Side chain choices in a minibinder for a DUF1292 protein

The starting design is a 90-residue minibinder set against a DUF1292 domain-containing protein from Bacillota. Its second strand pairs with a target strand, while its first and third helices cover opposite faces of the target's sheet.

Target sequence: MKLLTGFAVINNRNGKMISYTYDTVDEKGSLKDSNKKESFVVLENEEELKTAVEGLEQLVENRMNEED

Starting binder: HREITRKMSEEEVEFFLKFFLALGKIVGSPSNTLEEALKSAKKDSHTEEQFDDFANDAHEMAKKLSPKGNYEFYVFMVVNGEPYRKIISN

Predicted starting complex, target first:
């Protein structure tokens, strides 16, 4: 079972790639593996995922523009 | 090359956790609410070294995808129990 711990959003001309980190736990909740990584490209049919990451990027970009 | 690290605002944390819930449905995470996702992320938070290592891995991936050096990426992670984000661009 994966417990998500972080992610990176990598933008390129082909779309958004997500690299994420997770720990794995056994059925008792004990840690099996730590700091595992996987990546994927955000698909158009993953609307909840796309909306969440785009919202986050927009908020970050707004703060960057204020700092400029 | 720019690299900016900041603590996430409350609004940024909300979207960060929404992403975790959406991704968790895909990968089988146990969290069902934003509150559960936040507790889990704080419990299993990373060190600064792990944050930097992950950012370096993402940077290498960005270089492969945009070898001319036109890239921008974001890293979002709970570090020592506090939500941080890092922005790297070239």
């Amino acid at each position: 079972m994966k417990l998500l711990t972080g992610f990176a959003v990598i933008n390129n001309r082909n779309g958004k790639m997500i690299s994420y980190t997770y720990d794995t736990v056994d059925e008792k909740g004990s840690l099996k593996d730590s700091n595992k990584k996987e990546s994927f490209v955000v698909l158009e049919n993953e609307e909840e995922l796309k909306t969440a990451v785009e919202g986050l990027e927009q908020l970050v970009e707004n703060r960057m523009n204020e700092e400029d | 090359h720019r690299e900016i690290t900041r603590k996430m605002s409350e609004e940024e944390v909300e979207f960060f956790l929404k992403f975790f819930l959406a991704l968790g449905k895909i990968v089988g995470s146990p969290s069902n609410t934003l509150e559960e996702a936040l507790k889990s992320a704080k419990k299993d938070s990373h060190t600064e070294e792990q944050f930097d290592d992950f950012a370096n891995d993402a940077h290498e991936m960005a270089k492969k995808l945009s070898p001319k050096g036109n890239y921008e990426f974001y890293v979002f992670m709970v570090v020592n129990g506090e939500p941080y984000r890092k922005i790297i661009s070239n």

Binder E72, Y74 and F76 form backbone hydrogen bonds with target N11, V9 and F7. The first helix lays F15, F16, F19, F20 and L23 over a largely nonpolar surface that includes target L4, F7, L49 and L56. All structures and binding effects described here come from computer prediction, not laboratory measurement. Each step alters the template, meaning the best design so far.

Step 1 makes the substitution E12→N in the first helix, where the glutamate lies against target L56, L59 and V60 and forms a salt bridge with target R63. In this variant, predicted recognition of the target is poorer. The asparagine hydrogen-bonds to R63 but leaves the nonpolar residues, so lost charge and shorter reach probably both matter. The template keeps E12.

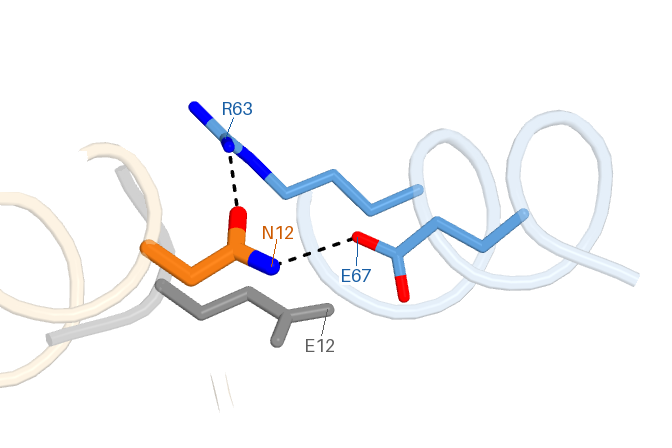
E12→N near target R63 and E67, with the old side chain in gray, the new one in orange and target residues in blue. In every panel, a dashed line is a polar contact in that particular model; the text follows the consensus of the predictions, so the two can differ.

Step 2 combines A22→R and F54→P. Binder A22 touches target E48 and L49, while F54, in the third helix, rests on target F7, A8, S19, T21 and K37. The computed binding verdict is much worse, and both are dropped. The complex has no reliable predicted arrangement. Proline could disrupt the helix while removing a broad aromatic contact, though the arginine may share the blame.

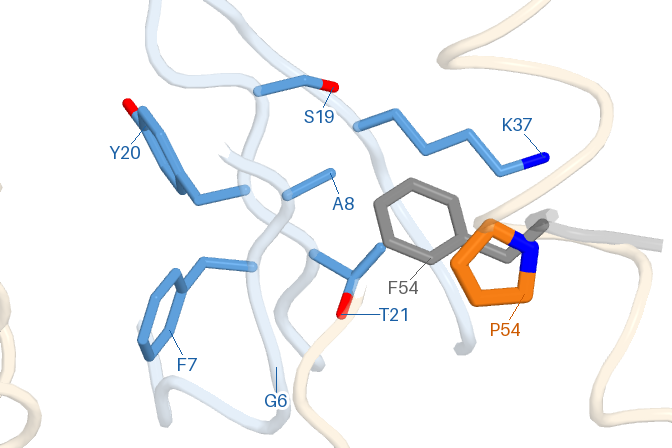
F54→P with target F7, A8, S19, T21 and K37.

Step 3 tries D44→H in the second helix, where the aspartate sits near the similarly charged target D23. With the template as baseline, this raises predicted affinity. The histidine hydrogen-bonds to D23 and fits against target L3, apparently turning a repulsion into a useful contact. H44 joins the template.

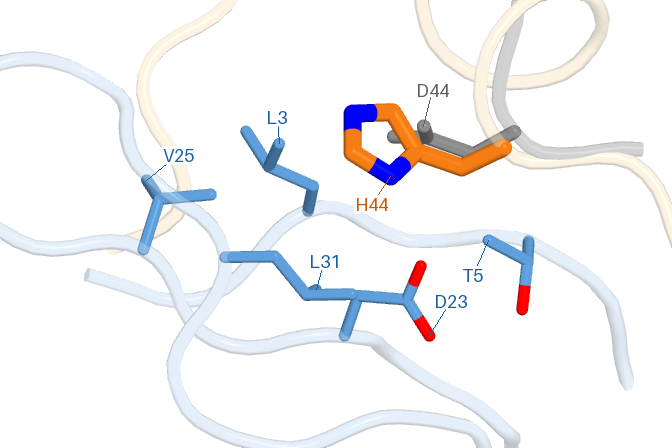
D44→H with target L3, T5, D23, V25 and L31.

Step 4 pairs V27→Y in the first helix with Q50→L in the third. The valine touches target K2, and the glutamine only grazes target N35. What the pair does to this binder is lower its expected affinity. The leucine settles against N35, but the tyrosine merely brushes target K2 and Y20, and binder S29 loses contact with target L4. The ring may fit poorly, although its effect is not isolated. Neither is kept.

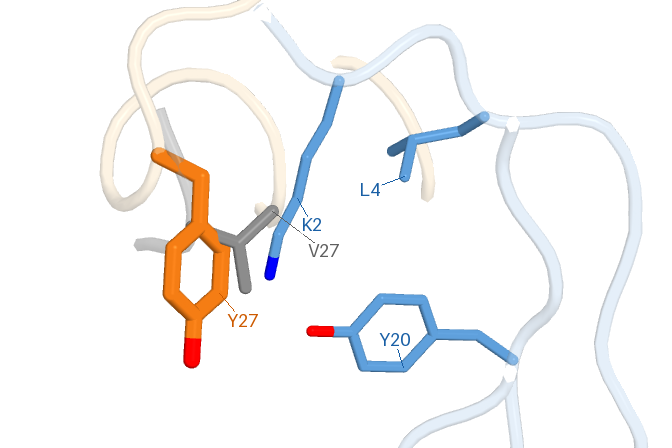
V27→Y with target K2, L4 and Y20.

Step 5 brings F16→H in the first helix together with F73→D and F76→L in the pairing strand. Binder F16 touches target F7, F73 touches target I10, and F76 meets target F7, L56 and V60. In this variant, modelled recognition is far poorer, and the template stands. No dependable placement emerges, plausibly because three rings vanish at once and polar groups arrive at nonpolar sites.

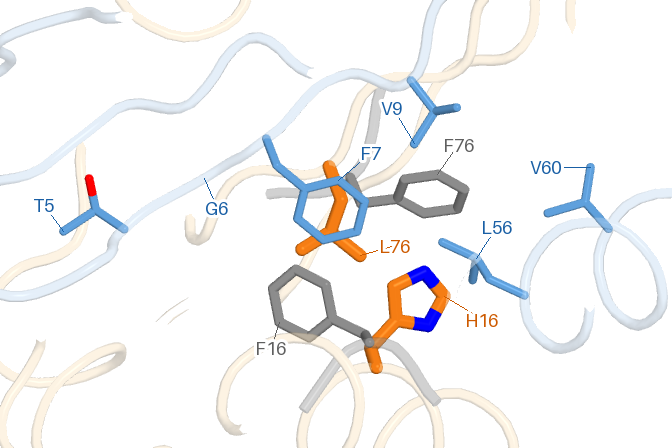
F76→L and F16→H with target F7, V9, L56 and V60.

Step 6 makes E11→Y, Q50→H and Y74→E. Binder E11 touches target L59, Q50 skims target N35, and Y74 lies on target E57 and V60 while hydrogen-bonding to target E61. The predicted verdict on binding is much worse, so all three are discarded. The binder's position is too uncertain to read contacts from. One suspect is the new glutamate, which would face two target glutamates.

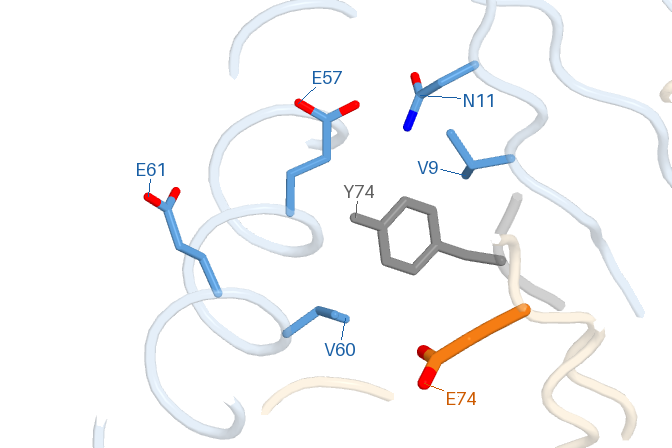
Y74→E with target V9, N11, E57, V60 and E61.

Step 7 combines K68→D, in a loop with no lasting target contact, and I87→Y, where the third strand touches target V60 and M64. Relative to the template, the pair raises computed affinity, and both are carried forward. The tyrosine retains only M64, and the aspartate finds no steady partner. These contacts do not explain the gain.

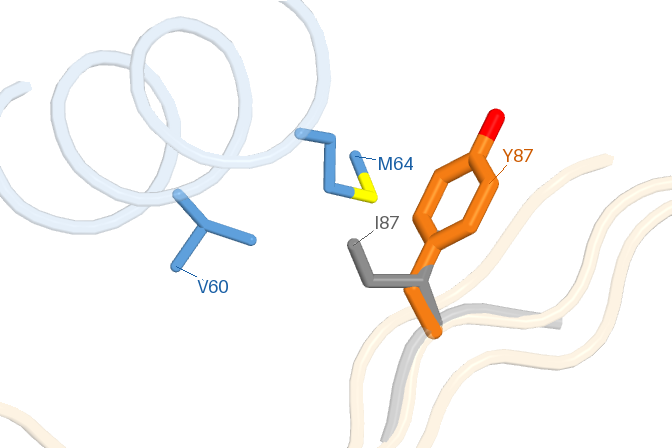
I87→Y with target V60 and M64.

Step 8 tests L23→E in the first helix, where the leucine nestles against target L4, Y20 and F40. Its effect on this binder is to lower predicted affinity. The glutamate has the same neighbors, but moving a charge out of water into such nonpolar surroundings is probably costly. Similar contacts need not mean similar chemistry. The template keeps L23.

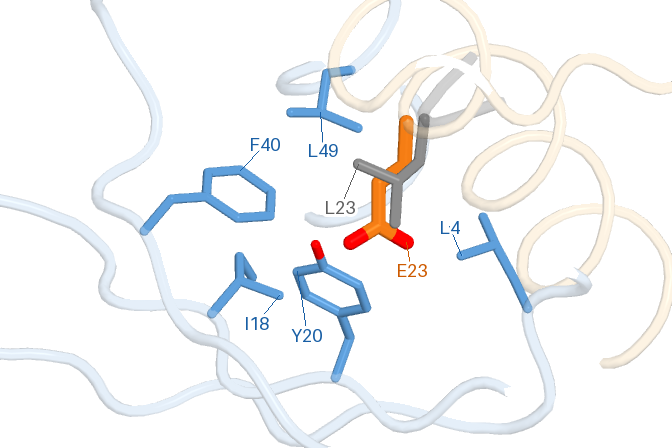
L23→E with target L4, I18, Y20, F40 and L49.

Step 9 joins F20→M to S31→W. Binder F20 lies along target L4 through F7, while S31, in a loop, has no regular partner. In this variant, predicted recognition is intact, at about the template's level. Methionine covers the same stretch and tryptophan reaches target L3 and L4. Each may be neutral, or their effects may cancel. The template is unchanged.

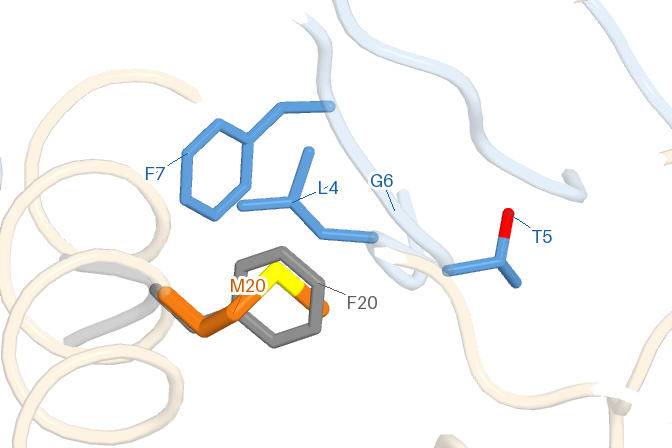
F20→M with target L4, T5, G6 and F7.

Step 10 makes S29→W, R85→E and Y87→I. The loop serine hydrogen-bonds to the backbone of target K2 and touches target L4. In the third strand, R85 rests on target V60 near the positive target R63, and Y87 meets target M64. The modelled binding verdict is far worse, and none is kept. The glutamate does form a salt bridge with R63, and the isoleucine regains V60, but the tryptophan lies on K2 and L4 without the hydrogen bond. That loss may matter, as may reversing part of step 7; the causes cannot be separated.

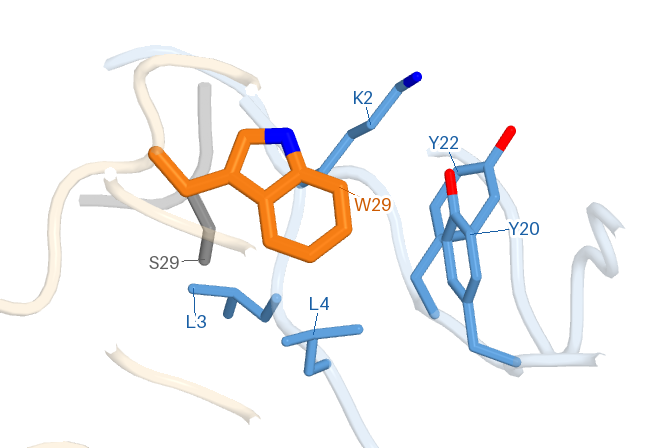
S29→W with target K2, L3, L4, Y20 and Y22.

Step 11 tries H46→F at a loop histidine that hydrogen-bonds to target T5 and touches target N35. Against the template, this lowers expected affinity. Phenylalanine still touches T5 but cannot supply the hydrogen bond, and it loses N35, suggesting that this site needs a polar ring. H46 stays.

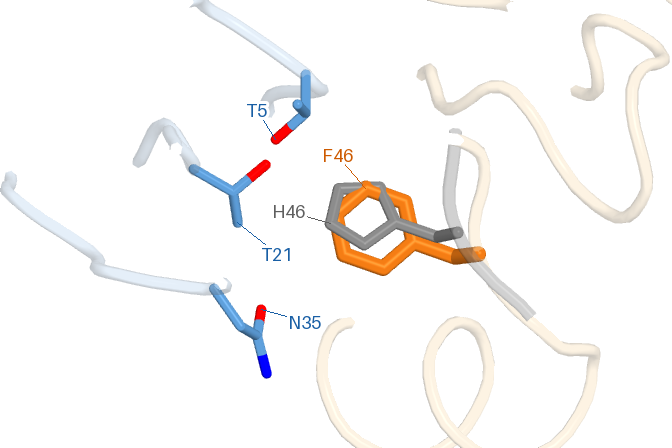
H46→F with target T5, T21 and N35.

Step 12 makes R85→Y alone, replacing the arginine that lies on target V60 close to target R63. Here the substitution lowers the binder's computed affinity and is set aside. Tyrosine keeps V60 and removes that repulsion, but binder R6 now approaches R63 and some first-helix contacts slip. Those shifts may outweigh any local relief.

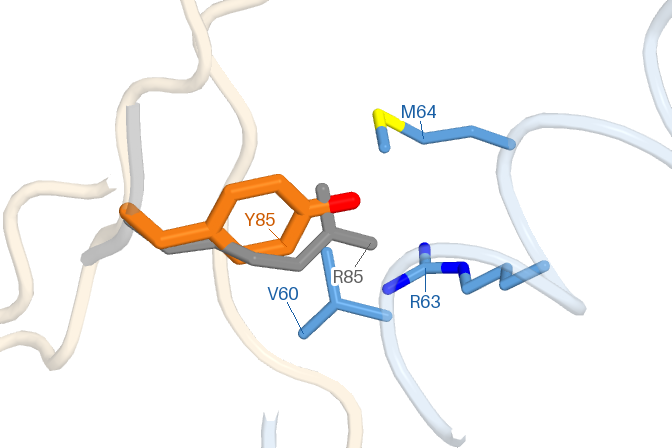
R85→Y with target V60, R63 and M64.

Step 13 combines F20→M, A22→V and F73→V. The old residues touch, respectively, target L4 through F7, target E48 and L49, and target I10. In this variant, predicted recognition is better, and all three enter the template. The new side chains keep nearly the same partners, while binder V27 gains target L4 and binder E12 loses some packing. A better overall nonpolar fit is possible, but the contacts give no clear reason and no single substitution earns the credit.

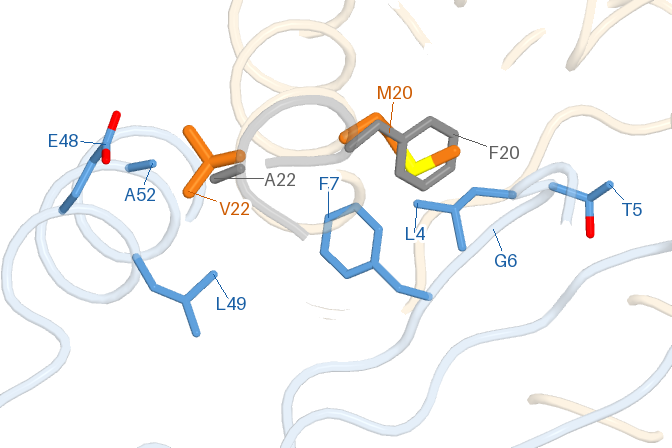
F20→M and A22→V with target L4, F7, E48, L49 and A52.

Step 14 tests S40→Y in the second helix, where the serine hardly reaches target L3. The computed verdict is that binding worsens. Tyrosine covers target L3, T5 and D23 and hydrogen-bonds to D23, while binder H44 loses its hold on L3 and D23. The newcomer seems to displace a neighbor that served better. The template keeps S40.

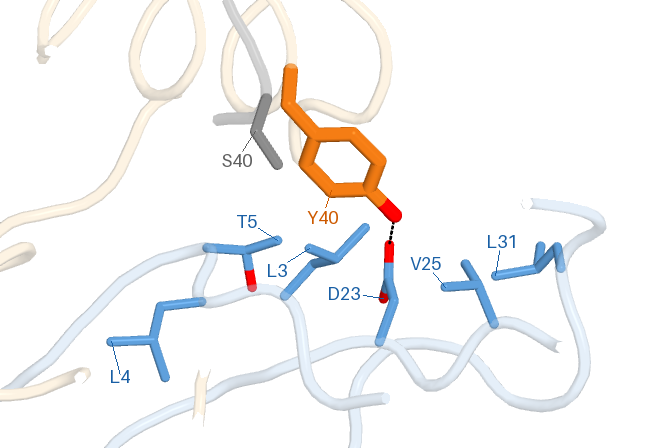
S40→Y with target L3, T5, D23, V25 and L31.

Step 15 makes F19→A in the first helix, where the ring contacts target F7, I18, L49, A52 and V53. Compared with the template, this raises predicted affinity, and A19 is adopted. Alanine touches only F7 and A52, but binder E12, M20 and L23 gain contacts with target L59, G6 and F7, respectively. Removing bulk may let the whole helix seat more comfortably.

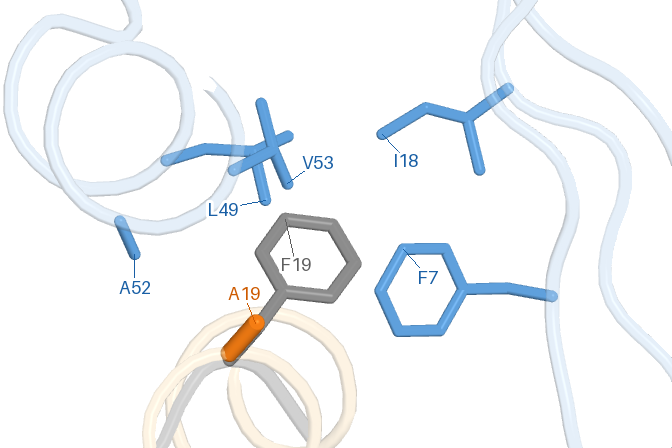
F19→A with target F7, I18, L49, A52 and V53.

Step 16 tries E72→K, at a strand residue whose backbone pairs with target N11. In this binder, the change leaves expected affinity about the same. Lysine preserves the pairing and adds a salt bridge to target E61, which perhaps gains little over leaving both charges in water. The template retains E72.

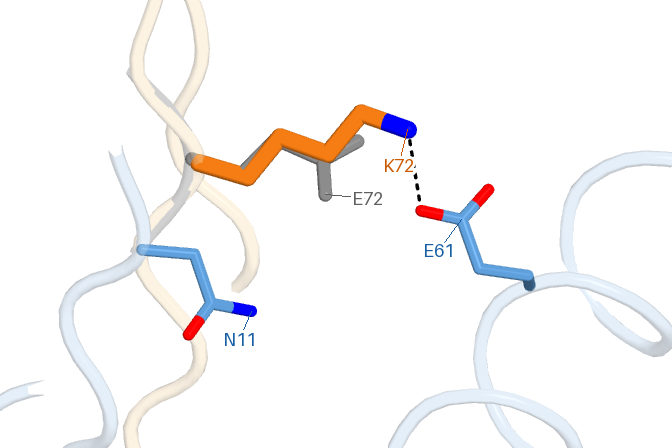
E72→K with target N11 and E61.

Step 17 makes R85→W, again at the arginine beside target V60 and R63. In this variant, modelled recognition is essentially unchanged, and R85 stays. Tryptophan spreads over target V60, R63 and M64, while binder V27, H44 and Q50 each give up some packing. Its wider reach may offset losses elsewhere in a way tyrosine's did not, though the two are tested on different templates.

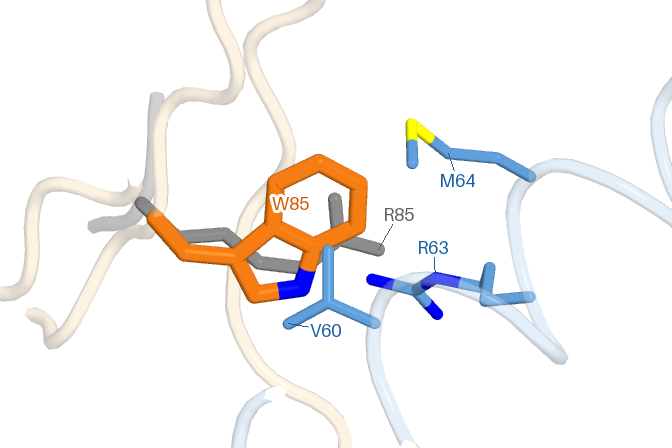
R85→W with target V60, R63 and M64.

The best design overall is the template from step 15, predicted to bind far better than the start. It carries F19→A, F20→M, A22→V, D44→H, K68→D, F73→V and I87→Y.

Final binder: HREITRKMSEEEVEFFLKAMLVLGKIVGSPSNTLEEALKSAKKHSHTEEQFDDFANDAHEMAKKLSPDGNYEVYVFMVVNGEPYRKYISN

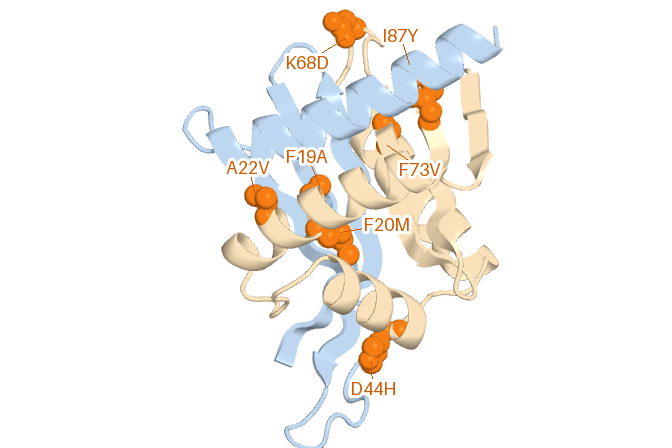
The whole final complex, with the target in pale blue, the binder in pale orange and side chains that differ from the start as orange spheres.

For this target, the predictions favor a paired strand flanked by well-fitted nonpolar side chains. The best binder keeps aromatic F16, F54, Y74 and F76; variants replacing them fare very poorly, though always with several substitutions at once. In the first helix, the predictions prefer leucine to glutamate at binder position 23 and alanine to phenylalanine at 19. Binder M20, V22 and V73 are favored as a set, as are D68 and Y87, which meet target R13 and M64 in the final model.

Around that core, the predictions favor specific polar partners: binder E12 for target R63, binder H44 for target D23, binder H46 for target T5, and possibly binder S29 for the target backbone. Binder position 72 accepts either charge, and 85 accepts arginine or tryptophan more readily than tyrosine. The computed results argue against an acid beside target D23, charge in the nonpolar patch, large rings that displace useful neighbors and, probably, proline within a contact helix.